# Nanobody design against a Cryptococcus lipid transfer protein

The target was the phosphatidylglycerol/phosphatidylinositol transfer protein of Cryptococcus neoformans var. neoformans serotype D.

Target sequence: PVRTENSWSYVDCGLATDAIQLKSIKVHPDPPVPGKNLTVTVEGDVLETIEEGAYVDVTVKLGLIKLLQKEFDVCDEARHANASVQCPVQPGPYTVTETVELPQEIPKAKFSVLVRGYTVDDEDMVCLDLFVDFMKK

Starting nanobody, numbered sequentially along the chain: EVQLVESGGGVVQPGRSLRLSCAASGFTLSKHGMHWVRQAPGKGLEWIGYINDEGDTVYNPSLKSLVTISRDDSTNTLYLQMNSLRAEDTAIYYCAKNDYYGLSSVFTFGIGYWGKGTLVTVSS

Predicted structure:
């Protein structure tokens, strides 16, 4: 797993043949501050054009309890977020930055975010596991 | 418009039980996860627990023997049962809607819209 500067870690479970090759994931501020904005920057290479119909399955768990298990249409999400990168996404290097507001109280539990992305042709696009342990004080 | 209204608070003696209600409007409560959170006087927020859309629950380890979260889909109401109340349980209690409004919101852990709270005072 790739270490961060705090209790965050991630595992790039993707293969060299995946359509998106992750280079780095960075957060700011690090450590994240409850009740404040958190900026996430992802660098990666796109190896094959990402077309309409690409999707990602996301599972979020709090301890053993599923908070979310949902498929997101990647291109729809890019449009809804008004992202600087829109489908079709041509091959090449990309840097994507997103800002989210953290809740004022973060549950004291282990969080897992499991991401499995696929092209419109159901080929592997990205595989990523994020882990955050908030049980420590 | 999403609204959450907590009720059932008041003054109770130590050792007693109390059930708080959270009436939801503007959405179907059973299709979302819900959190309970409290804030004692002069302290920060403390997460109590969570119930998902399938009815599974998880609780703050320090509170799990004292609390139970449930819901009534027919009245669109969330409940927090608290037993063996202690003075340190004095707090404003809030319900919060678990809301994932897009892919980026997975990083917010789903704690979204909050109610106004209901005050519980545990005093002899």
């Amino acid at each position: 797993p790739v270490r961060t500067e705090n209790s965050w870690s991630y595992v790039d479970c993707g293969l060299a043949t995946d359509a998106i090759q992750l280079k780095s994931i960075k957060v700011h501020p690090d450590p994240p501050v409850p009740g404040k904005n958190l900026t996430v920057t992802v660098e990666g290479d796109v190896l094959e054009t990402i077309e309409e119909g690409a999707y990602v399955d996301v599972t979020v768990k709090l301890g053993l309890i599923k908070l979310l298990q949902k498929e997101f249409d990647v291109c729809d999400e890019a449009r809804h977020a008004n992202a600087s990168v829109q489908c079709p996404v041509q091959p090449g290097p990309y840097t994507v930055t997103e800002t989210v507001e953290l809740p004022q109280e973060i549950p004291k539990a282990k969080f897992s975010v499991l991401v499995r992305g696929y092209t419109v042709d159901d080929e592997d696009m990205v595989c990523l596991d994020l882990f955050v342990d908030f049980m420590k004080k | 418009e999403v609204q959450l209204v907590e009720s059932g608070g008041g003054v109770v003696q130590p050792g007693r039980s109390l059930r708080l209600s959270c009436a939801a409007s503007g959405f179907t409560l059973s299709k979302h996860g819900m959190h309970w959170v409290r804030q004692a006087p002069g302290k920060g927020l403390e997460w109590i627990g969570y119930i998902n859309d399938e009815g599974d629950t998880v609780y703050n380890p320090s509170l799990k023997s004292l609390v139970t979260i449930s819901r009534d889909d027919s009245t669109n109401t969330l409940y927090l049962q608290m037993n063996s109340l202690r003075a340190e349980d004095t707090a404003i209690y809030y319900c919060a809607k678990n809301d994932y409004y897009g892919l980026s919101s997975v990083f917010t852990f789903g704690i979204g819209y909050w109610g106004k709270g209901t005050l519980v005072t545990v005093s002899s």

All structures and changes in binding described here were predicted by computation, not measured.

## CDR3 and the loop around target P103

The first variant, F to L at position 107 with T to N at position 108, was predicted to impair binding. In the starting binder, F107 lay against target W8, V100 and L130, and T108 against target P103. The variant could not be placed reliably on the target. A smaller leucine and a more polar asparagine may have suited these nonpolar partners less well, but their effects could not be separated. The starting design was kept.

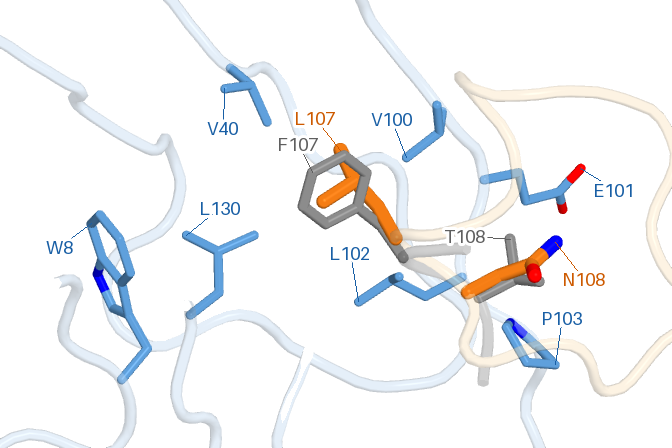
F to L at position 107 and T to N at position 108 near target W8, V100, P103 and L130, with old side chains gray, new ones orange and target residues blue. These views use one predicted model apiece and draw its polar contacts as dashes; a bond that most other predictions lack is treated as absent in the text.

Replacing T with V at position 108 and F with I at position 109 left predicted binding about the same. Binder T108 had rested on target P103, and the ring of binder F109 among target P103, I106, F111 and F134. Both replacements were nonpolar, like that patch, but without a dependable pose there were no new contacts to explain the result. Neither was adopted.

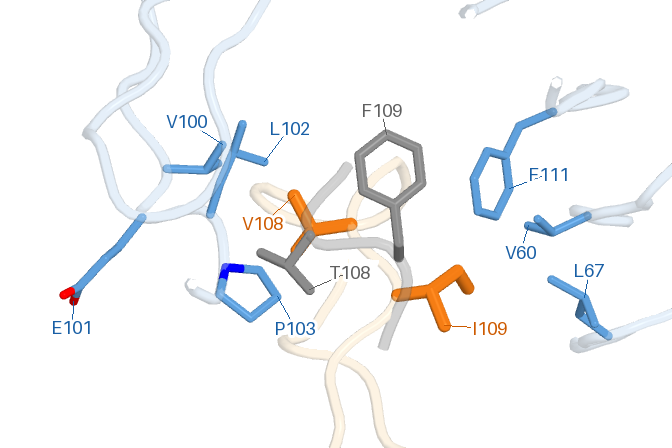
F to I at position 109 and T to V at position 108, with target V60, L67, P103 and F111.

I to M at position 111 was predicted to improve binding, and this variant became the best design so far. Both the old and new side chains only grazed target E105, so the local contact did not explain the gain. Elsewhere, binder P61 came against target K108, and binder F107 against target F111. The flexible, unbranched methionine may have let the nanobody settle a little differently.

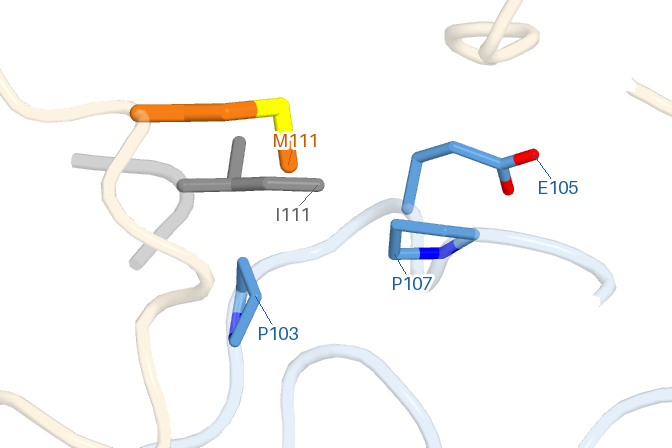
I to M at position 111, with target P103, E105 and P107.

## CDR2 and CDR3 along the target's strands

Combining V to I at position 58 with N to G at position 98 was predicted to impair binding, and the pair was dropped. Binder I58 covered target L62 and I65, as valine had. Binder N98 had formed a hydrogen bond to the backbone of target L67, whereas glycine made no lasting contact. Losing that bond, perhaps with a loosening of CDR3, was a plausible cause, although binder Y100, V106 and F107 picked up contacts with target K70, F111 and L102, respectively.

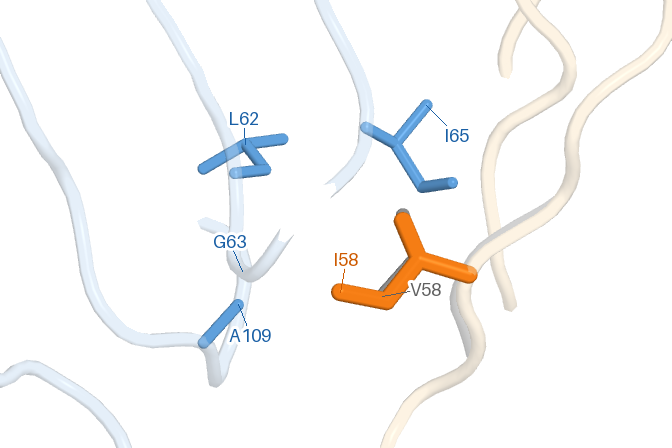
V to I at position 58, with target L62, G63, I65 and A109.

The same V to I at position 58, now with V to I at position 106, was predicted to improve binding, and both were carried forward. Binder I58 again met target L62 and I65. Binder I106 kept valine's contact with target V60 but not with V113. Meanwhile, binder M111 reached target P107, and binder F107 left target F111. Slightly larger aliphatic side chains may have fitted the nonpolar strands better, though neither was tested alone. Because this variant and the previous one shared I58, the earlier setback more likely came from the glycine.

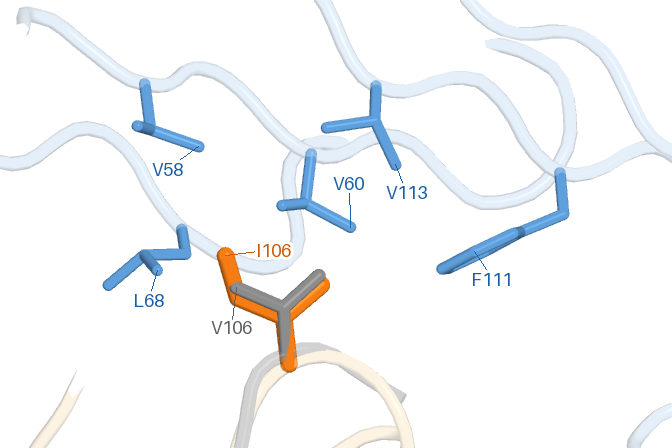
V to I at position 106, with target V58, V60, L68, F111 and V113.

A variant with E to D at position 54, Y to F at position 100 and L to W at position 103 was predicted to improve binding slightly, making it the best design so far. The shorter binder D54 preserved the salt bridge to target K66. Binder F100 touched target L67 as well as L68, and binder I106 also reached L68. Like the leucine before it, binder W103 lay against target V56, F72 and E77, with a hydrogen bond from its backbone to E77. Its broad ring may have covered that patch more fully, but the small gain belonged to the three replacements together.

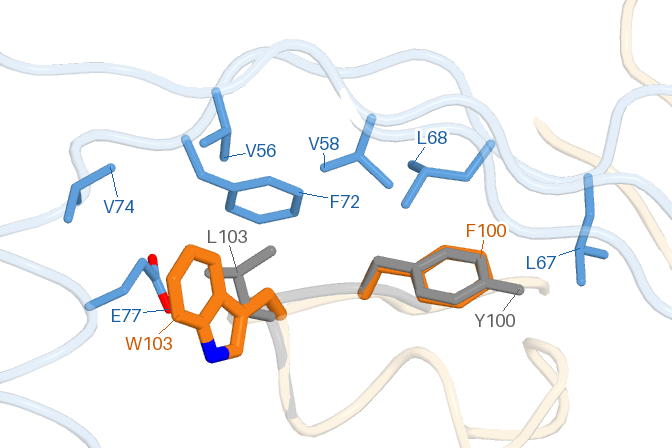
L to W at position 103 and Y to F at position 100, with target V56, L67, L68, F72 and E77.

W to V at position 103 together with F to L at position 109 was predicted to impair binding greatly. Binder W103 had spanned target V56, F72 and E77, while binder F109 had nestled among target P103, I106, P107, F111 and F134. No trustworthy pose emerged, and the variant was discarded. Shrinking both aromatic residues at once may have left these largely hydrophobic patches poorly filled.

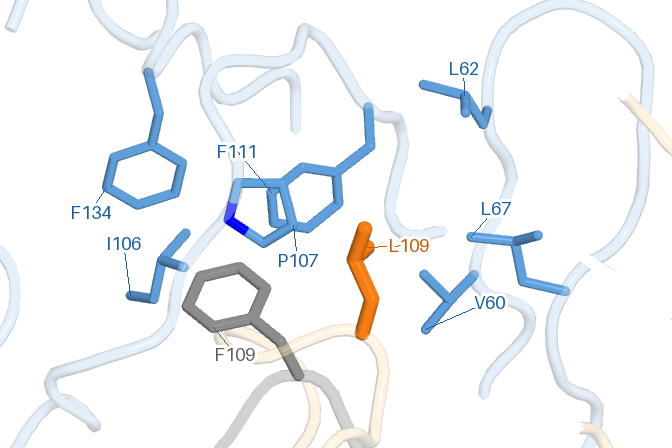
F to L at position 109, with target I106, P107, F111 and F134.

Reverting F to Y at position 100 made little difference to predicted binding, so phenylalanine stayed. Either ring lay against target L67 and L68, suggesting that the hydroxyl mattered little and that this position contributed little to the earlier slight gain. Binder W47, W103 and I106 lost their respective contacts with target K108, V56 and L68, at no evident cost.

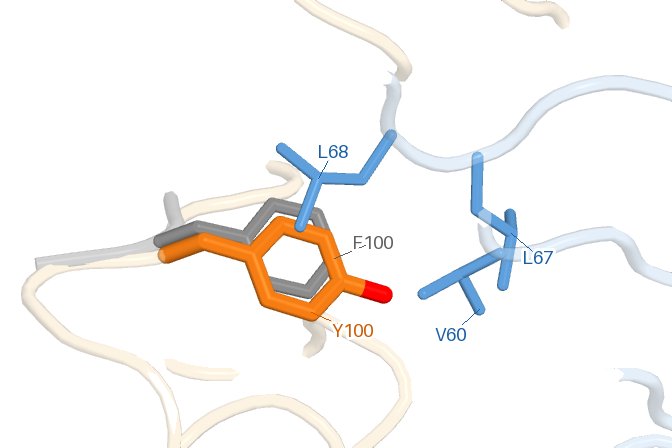
F to Y at position 100, with target V60, L67 and L68.

## The strand around target K66 and L67

On its own, Y to W at position 50 was predicted to impair binding severely, and tyrosine was retained. Binder Y50 had sat against target I65 and L67, whereas the variant's placement on the target was uncertain. The larger indole may not have fitted against this strand, or the tyrosine hydroxyl may have been missed.

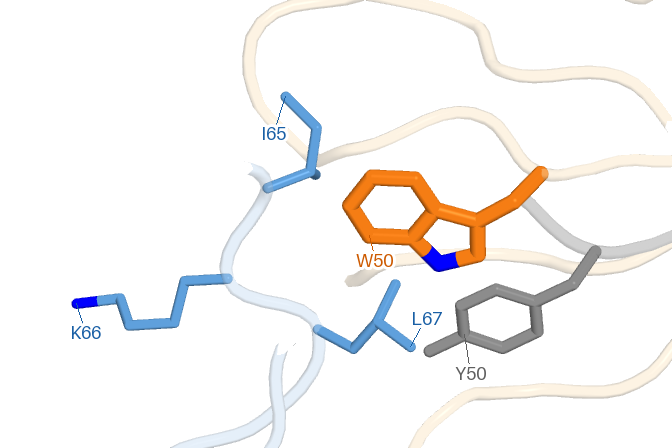
Y to W at position 50, with target I65, K66 and L67.

Together, N to I at position 98, F to Y at position 100 and T to I at position 108 were predicted to impair binding greatly, and none was kept. Binder I98 only brushed target L67, losing asparagine's hydrogen bond to its backbone. Binder Y100 and Y50 bonded to that backbone instead, and binder I108 lay against target L102 and P103, where threonine had only skimmed P103. However, binder W103 lost target V56 and F72, and binder W47 lost target K108. Since Y100 alone had been neutral, suspicion fell on the other replacements or the combination. A role for N98 would also fit the earlier glycine variant.

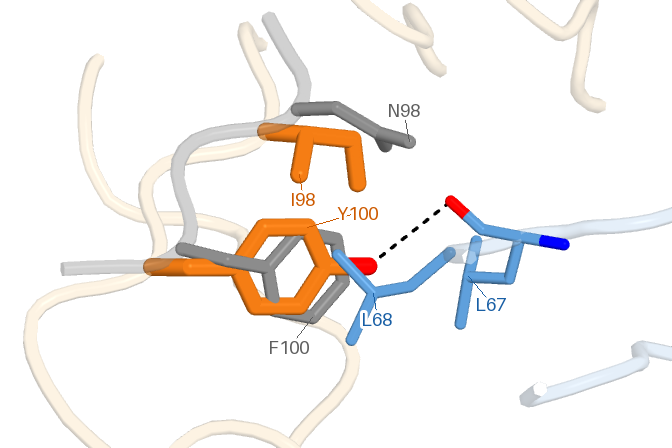
F to Y at position 100 and N to I at position 98, with target L67 and L68.

The variant carrying N to D at position 52, N to W at position 98 and F to I at position 109 was predicted to impair binding sharply and was set aside. Binder N52 had touched target I65 and hydrogen-bonded to the backbone of K66, binder N98 had bonded to the backbone of target L67, and binder F109 had occupied the patch around target F111 and F134. The new complex could not be modelled with confidence. Aspartate lacks asparagine's side-chain donor, tryptophan is much bulkier than asparagine, and isoleucine has no ring, so any of them could have contributed.

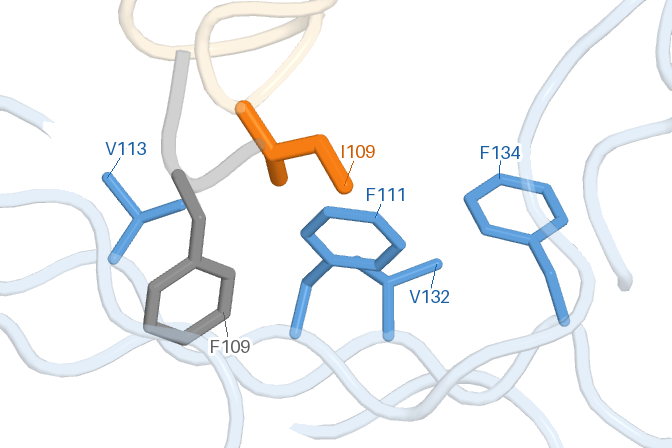
F to I at position 109, with the old binder laid onto the new pose, near target F111, V113, V132 and F134.

## Target V60, L67 and P107 and their neighbours

With I to M at position 106, predicted binding was essentially unchanged, and isoleucine remained. Methionine traded contacts with target V60 and L68 for target V58 and F72. Binder Y50 and F109 gained contact with target L62, and F109 with target L67 too, while binder W103 no longer rested against target V56, F72 and E77. These gains and losses may have cancelled out.

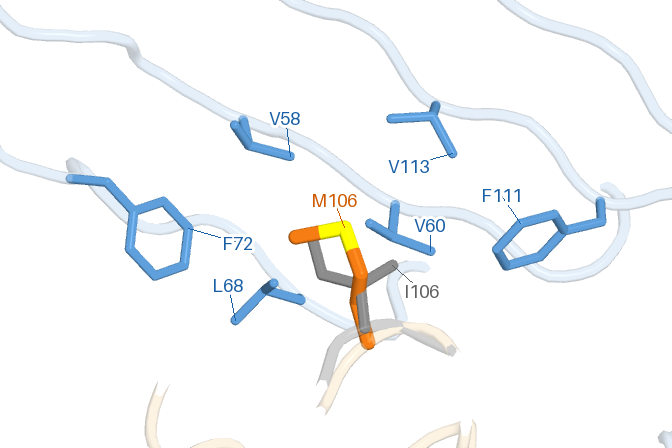
I to M at position 106, with target V58, V60, L68 and F72.

Making H to V at position 35, D to W at position 53 and M to G at position 111 at once was predicted to impair binding greatly, so the best design so far stood. Binder H35 had lightly touched target L67, D53 had formed a salt bridge with target K66, and M111 had leaned on target P107. With no reliable pose, the loss of the charge could not be weighed against the loss of the methionine or the change at position 35.

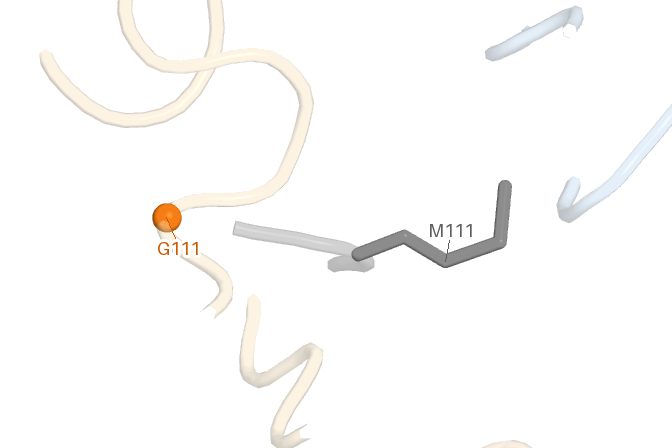
M to G at position 111, with the old binder laid onto the new pose and no target residue close enough to draw.

H to F at position 35 was predicted to impair binding and was not adopted. Histidine's glancing contact with target L67 gave way to an equally faint one with target P107. Binder T108 and M111 gained contact with target P103, and binder I106 moved from target L68 to V113, but binder L45 lost target E105 and binder F107 lost target L102. The larger ring may have acted indirectly, by shifting its neighbours.

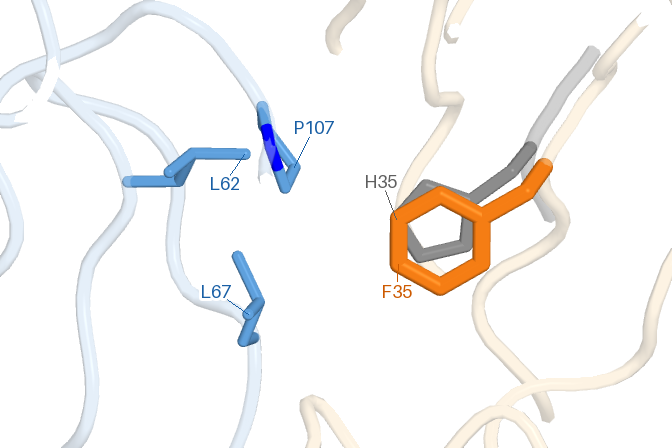
H to F at position 35, with target L62, L67 and P107.

## The whole interface

The best design overall carried E to D at position 54, V to I at positions 58 and 106, Y to F at position 100, L to W at position 103 and I to M at position 111. Together these were predicted to improve binding greatly over the start, with moderate confidence in the modelled interface.

Final sequence: EVQLVESGGGVVQPGRSLRLSCAASGFTLSKHGMHWVRQAPGKGLEWIGYINDDGDTIYNPSLKSLVTISRDDSTNTLYLQMNSLRAEDTAIYYCAKNDFYGWSSIFTFGMGYWGKGTLVTVSS

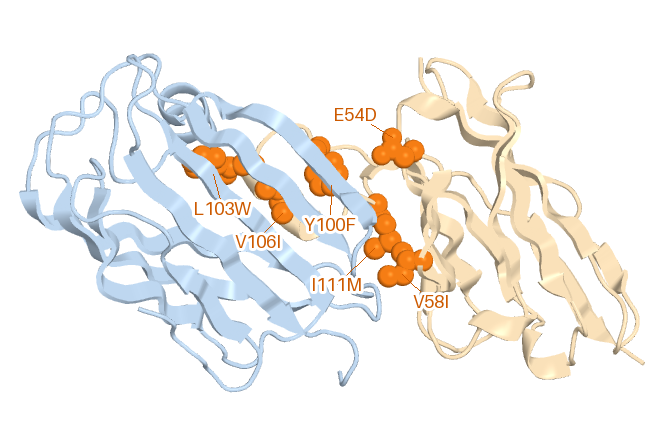
The final complex, with the target pale blue, the binder pale orange and side chains that differ from the start as orange spheres.

The predictions favored a largely hydrophobic CDR3. That meant a large side chain such as tryptophan at binder position 103 against target V56 and F72, phenylalanine or tyrosine at 100, isoleucine or methionine at 106, and methionine over isoleucine at 111. Binder F107 and F109 covered the nonpolar surface around target L102, P103 and F134, though neither was replaced alone. Along target L62 to L67, the favored binder had tyrosine at 50, isoleucine at 58, acidic residues at 53 and 54 facing target K66, and asparagines at 52 and 98 bonding to the target backbone. Its framework L45 and W47 met the loop around target E105.

The predictions argued most directly against larger rings at binder positions 50 and 35. Less certainly, because the replacements came in groups, they also argued against giving up N98, shrinking the CDR3 aromatics, or removing the D53 charge and the M111 side chain.